The target is single-stranded DNA-binding protein from Rhodococcus.

Target sequence: MALANLSGKGFIIGEIELKFIGDRPVANFPVAFNKDKKNESTGQWEKDKSAVIRCAAWGPLAEFVKENFDAKTEIELSGEFYIRPYEKDGETRQSAELTVRTVSSPIPKRKSNNDAPADPWGSA

Starting minibinder: SNLYDELEAMVDDVQANAETMPYAEFMRRFKRMGRILNRLMDRLYDAYDNGEMSDEEFRIRDVALATILFTLLDLDDIFEERRAAALAQ

Predicted complex (target, then binder):
Amino acid sequence: MALANLSGKGFIIGEIELKFIGDRPVANFPVAFNKDKKNESTGQWEKDKSAVIRCAAWGPLAEFVKENFDAKTEIELSGEFYIRPYEKDGETRQSAELTVRTVSSPIPKRKSNNDAPADPWGSA
Amino acid sequence: SNLYDELEAMVDDVQANAETMPYAEFMRRFKRMGRILNRLMDRLYDAYDNGEMSDEEFRIRDVALATILFTLLDLDDIFEERRAAALAQ
């Protein structure tokens, strides 16, 4: 069976919890991945599919996530995806989980153009 | 490996005693389990990234270690909740 990899842009829907496992930090946070589709009748975008995945990032990546993201923030990430079975109330249940390997931000918006023109050649 | 089996046994023991284990004892065991997990994860990812391991071997071991990682996160939540409840008394 091939290794399951997940890559995409999602939305952090809960608190980014920073913990230490041994001497190494781990950030644990829920991410919603939604897929929209265009309604052919209206021309408007609407939600088609969604998934909530429990993500963990560790080491320097965990600190980066904690420092640069918050709940209700978009995050682009990739990692190894798996379904973890666990027992609760005598039933086997499943948790969708991602061990994060990469994190990136969307390309930042340019600074507001409500003042002086940009000068990319200006001295520091 | 023998280190993985040791880690799994340590985790199982903490899970079996999660209602009664003193918080100070949990902290000591949690730190040790965490160090072992980190070592195993580093070895696994290094071996895979260096091409020393097949995709199938990596997947089996990755699932096993990730299961332990999330179990440790769950255990930490349980003991933090117990500690918070005790301090509120």

Every structure and binding outcome here is a computed prediction, not a measurement.

Problem. With the starting binder as the template, is F70→L a predicted upgrade?

Solution. No, a large downgrade, so the template stands. From helix 3, F70 rests against target R54, A56, Y82, R84 and E97. The leucine mutant cannot be placed reliably, suggesting that the ring is an anchor.

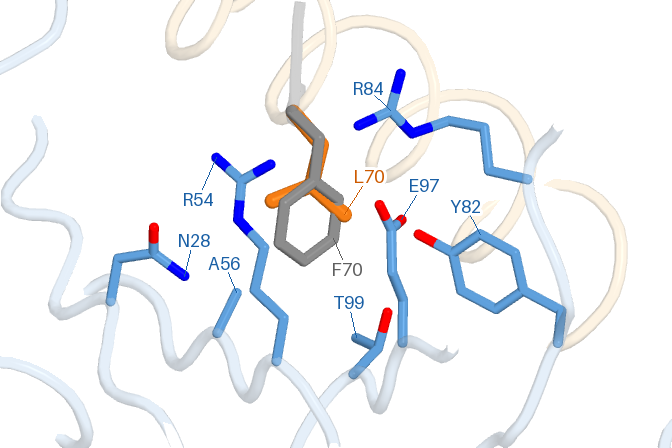
F70→L near target R54, Y82 and R84, with the old side chain gray, the new one orange and target residues blue. These views use one predicted model apiece and draw its polar contacts as dashes; the text goes by what most predictions agree on, which may be fewer bonds.

Problem. Does L69→F leave predicted binding intact?

Solution. No, it impairs it. In helix 3, L69 touches target V26, while phenylalanine also reaches I21, A56 and W58. These added contacts do not explain the decline. Leucine stays.

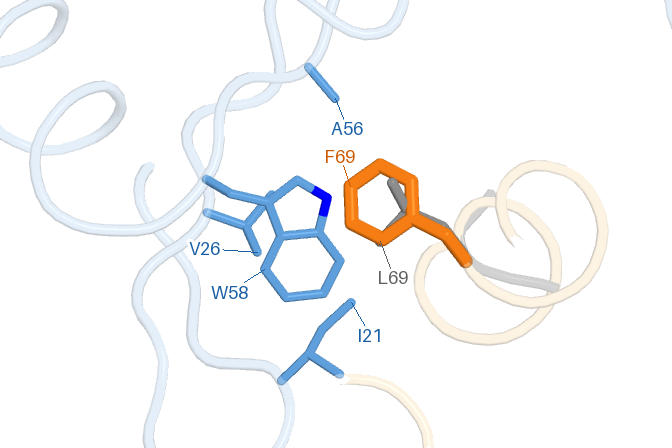
L69→F beside target I21, V26, A56 and W58.

Problem. Is it correct to say that the R59→M mutant outperforms the template in modelled binding?

Solution. Incorrect; performance is on par, and arginine remains. This helix 3 position trades target M1 and A2 for L3, apparently an even exchange.

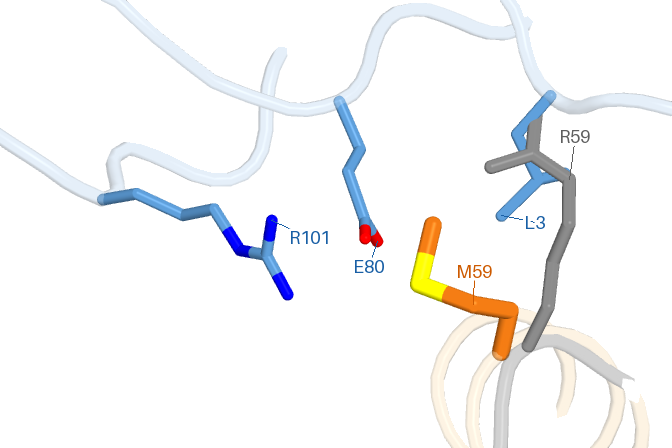
R59→M near target L3, E80 and R101, with the old binder laid onto the new pose.

Problem. Might F70→A make this a weaker binder in the prediction?

Solution. Yes, far weaker, and it is discarded. A methyl group cannot span the target surface around R54, Y82 and R84 as the ring does, and no dependable binding arrangement emerges.

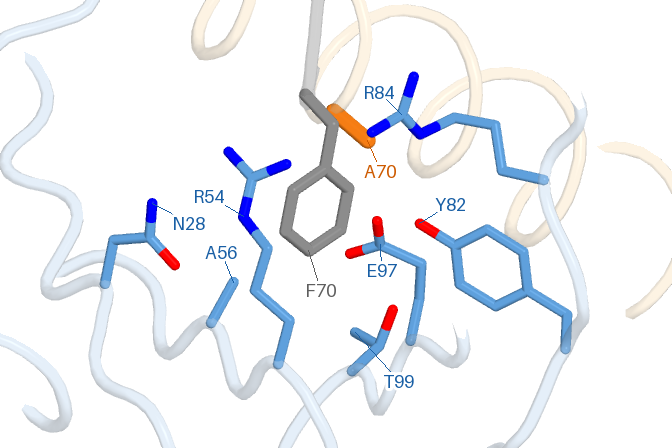
F70→A among target R54, A56, Y82, R84 and E97.

Problem. Is N38→W a computed upgrade?

Solution. Yes, an upgrade, and this mutant becomes the template. In helix 2, N38 hydrogen-bonds to the backbone of target I21 and leans on R24. Tryptophan keeps both interactions and adds packing against target I21, V26 and W58, while binder Y45 also reaches target W58. The indole probably suits this site because it can donate a hydrogen bond while covering nonpolar surface.

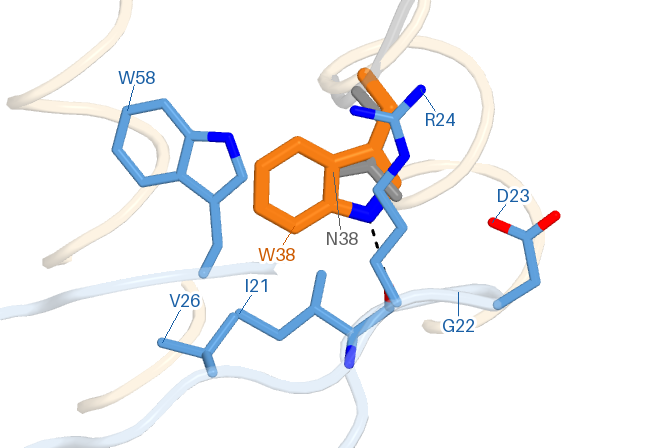
N38→W beside target I21, R24, V26 and W58.

Problem. Does L73→A leave modelled binding intact?

Solution. No, it impairs it, so leucine is kept. In helix 3, L73 covers target I21, V26 and N28; alanine offers only a backbone hydrogen bond to target K19. Binder Y45 and T67 also lose their respective packing with target W58 and hydrogen bond to target Y82. Leucine's bulk likely helps seat the helix.

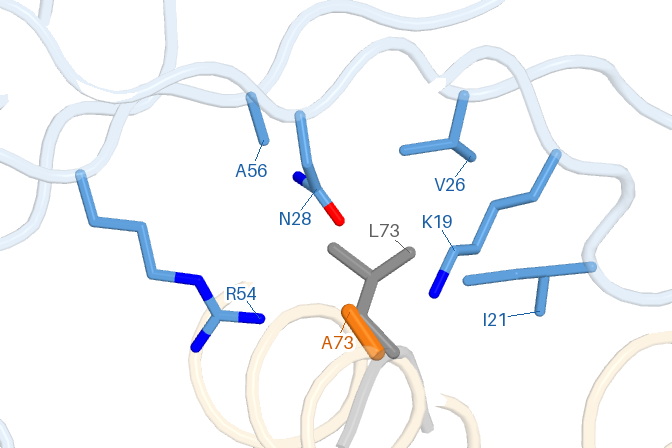
L73→A near target K19, I21, V26 and N28.

Problem. Is it correct to expect the A66→F mutant to outperform the template?

Solution. Incorrect; it is predicted to underperform and is dropped. In helix 3, A66 nestles against target Y82 and hydrogen-bonds to it through the backbone. Phenylalanine instead meets target W58 and T99, while binder M41 and L69 lose hold of that tryptophan. The ring seems to crowd its neighbours.

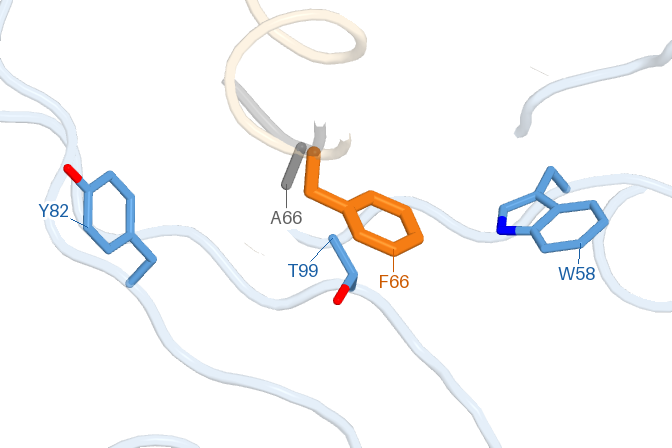
A66→F among target W58, Y82 and T99.

Problem. Could you tell me whether L72→I weakens predicted binding?

Solution. Not weaker, just equivalent, so the template stands. Both isomers reach target I21 from helix 3, and a new contact between binder L73 and target K19 brings no evident benefit.

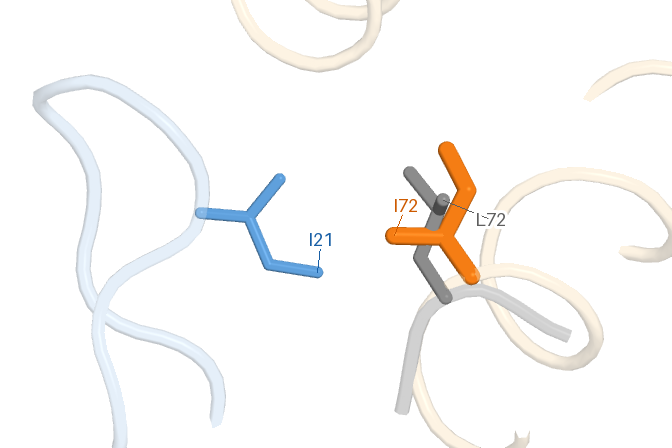
L72→I beside target I21.

Problem. Is T67→F a predicted upgrade?

Solution. Yes, an upgrade, and it joins the template. In helix 3, T67 touches target R84 and makes a backbone hydrogen bond to Y82. Phenylalanine gives up that bond but lies against target Y82, R84 and P85. Target Y82 also changes partners, losing its bond to binder A66 and packing with binder F70 while gaining a hydrogen bond to binder D62. Broader coverage of this strand plausibly outweighs the losses.

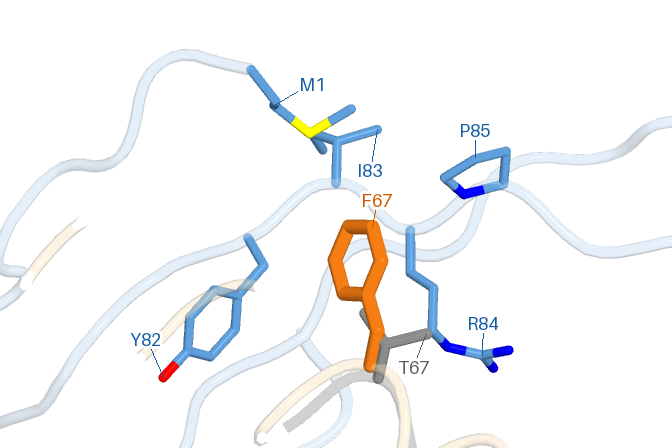
T67→F near target Y82, I83, R84 and P85.

Problem. Does F67→L leave computed binding intact?

Solution. No, it impairs it, and phenylalanine stays. Leucine retains target Y82 and R84 but misses P85, and binder Y45 stops packing against target R101. Being hydrophobic is apparently insufficient without the ring's reach.

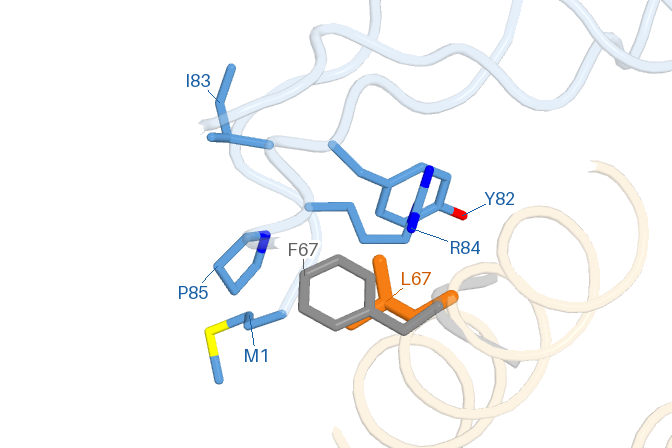
F67→L beside target Y82, R84 and P85.

Problem. Is it correct to say that the K31→H mutant outperforms the template in predicted binding?

Solution. Correct; it outperforms the template and replaces it. From helix 2, K31 only grazes target G22. Histidine settles against target F20 and G22 and hydrogen-bonds to the G22 backbone, while binder R35 gains contact with the same glycine. A compact polar ring probably fits this exposed loop better than flexible lysine.

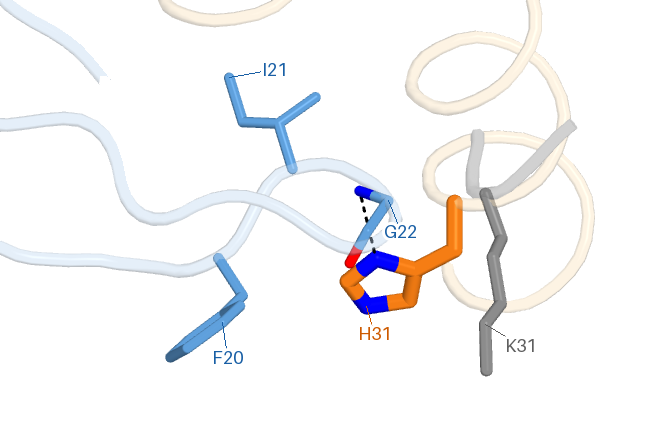
K31→H near target F20, I21 and G22.

Problem. Would the reversion W38→N be expected to make a weaker binder?

Solution. Yes, a far weaker one in the prediction, so tryptophan remains. Asparagine keeps the bond to target I21 and touches R24 and W58, but loses V26. Binder H31 loses its target F20 contact and G22 hydrogen bond, and binder R35 leaves that glycine, suggesting that tryptophan also steadies the neighbouring grip on the loop.

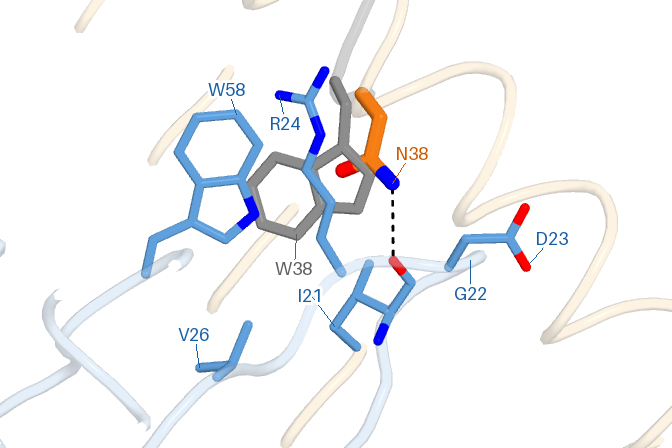
W38→N beside target I21, G22, R24, V26 and W58.

Problem. Is F67→M a modelled upgrade?

Solution. No, a downgrade, and it is set aside. The ring spans target Y82, I83, R84 and P85, whereas methionine holds only R84. Binder T71 gains a hydrogen bond to target R84, but binder D62 loses its bond to target Y82. Again, a broad, flat side chain seems preferable.

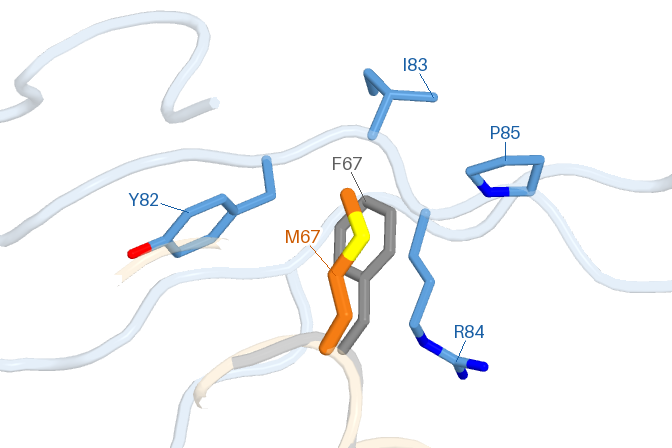
F67→M near target Y82, I83, R84 and P85.

Problem. Does R59→H leave predicted binding intact?

Solution. Yes, essentially untouched, and the template is unchanged. Here R59 has no persistent target partner. Histidine reaches target M1 and L3, but contact with this chain end appears to add little.

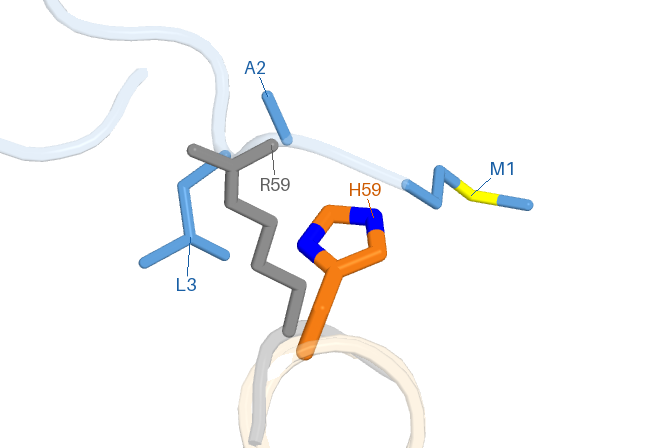
R59→H beside target M1, A2 and L3.

Problem. Is it correct that the R59→Q mutant beats the template in computed binding?

Solution. Incorrect; performance is on par, so arginine stays. Glutamine touches target L3 where arginine has no lasting contact, which fits a tolerant position at the edge of the interface.

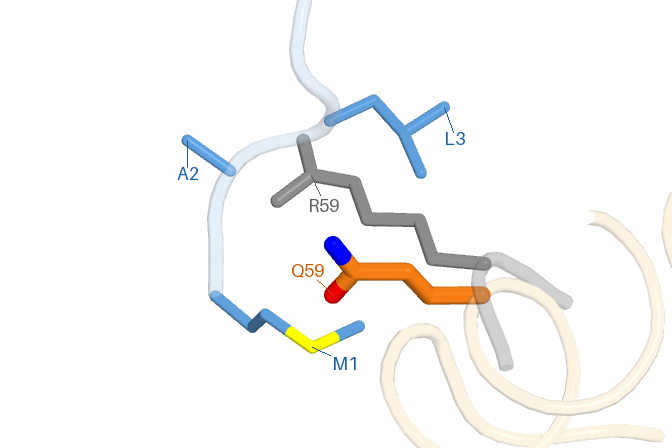
R59→Q near target M1, A2 and L3.

Problem. Might you tell me whether F70→V weakens modelled binding?

Solution. Yes, it weakens it, and the ring is retained. Valine keeps target R84 and E97 but gives up R54, A56, L98 and T99. Contacts shift elsewhere too: binder R59 gains a salt bridge to target E80, while binder H31 leaves target F20. Valine is probably too small to fill the site.

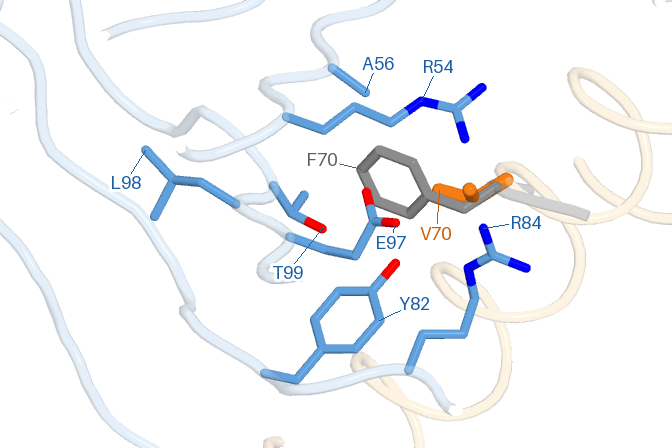
F70→V among target R54, A56, R84, E97, L98 and T99.

Problem. Is D42→T an expected upgrade?

Solution. No, a predicted downgrade, so aspartate stays. From helix 2, D42 forms a salt bridge with target R24, to which neutral threonine offers only a hydrogen bond. Binder H31 also loses its target F20 contact and G22 bond, although binder R35 pairs with target D23. The negative charge likely matters.

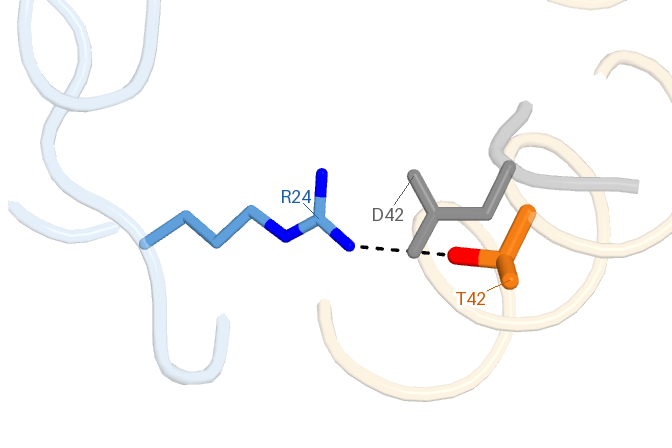
D42→T beside target R24.

Problem. On the present template, does L69→F leave predicted binding intact?

Solution. Yes, essentially untouched, and the substitution is not adopted. Leucine now touches target W58; phenylalanine adds V26 and A56. Meanwhile binder L73 exchanges target I21 for R54, and binder D77 loses its salt bridge to target K19. Gains and losses may cancel here, and on neither template does the extra bulk help.

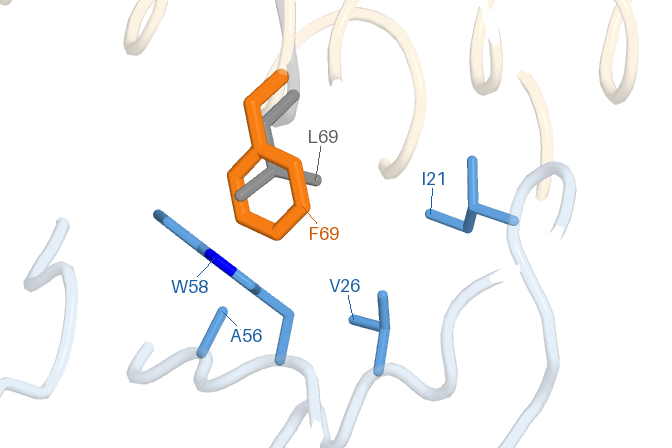
L69→F near target I21, V26, A56 and W58.

The best design overall carries K31→H, N38→W and T67→F. It is predicted to bind far better than the starting binder, with a confidently modelled interface.

Final sequence: SNLYDELEAMVDDVQANAETMPYAEFMRRFHRMGRILWRLMDRLYDAYDNGEMSDEEFRIRDVALAFILFTLLDLDDIFEERRAAALAQ

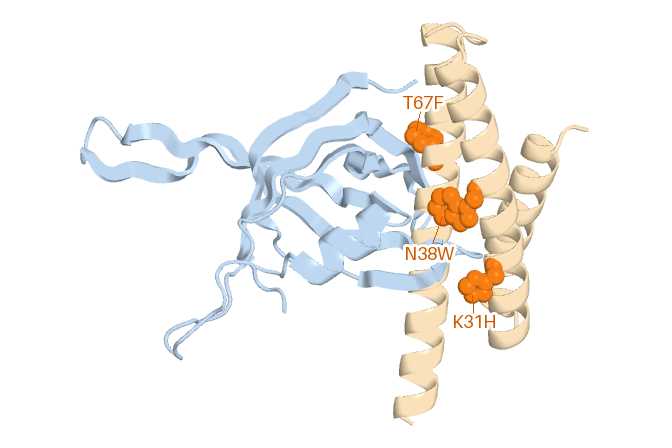
The whole final complex, with the target pale blue, the binder pale orange and the substituted side chains as orange spheres.

For this target, the predictions favor rings laid across its strands and the adjoining loop. On binder helix 3, that means F70 against target R54, A56, R84 and E97 to T99, and F67 along target Y82 to P85. On helix 2, it means W38 and H31, which combine packing with hydrogen bonds to the target backbone at I21 and G22. Binder L73 supplies nonpolar bulk, and binder D42 a negative charge opposite target R24. Binder D74, D76 and D77 form further modelled salt bridges, though their value is untested.

The predictions disfavor removing the rings at binder positions 38, 67 and 70, trimming L73, or trading D42 for threonine. More bulk does not always help: position 66 fares better with alanine than phenylalanine, and leucine suffices at 69. Positions 59 and 72 tolerate the substitutions tried but gain nothing from them.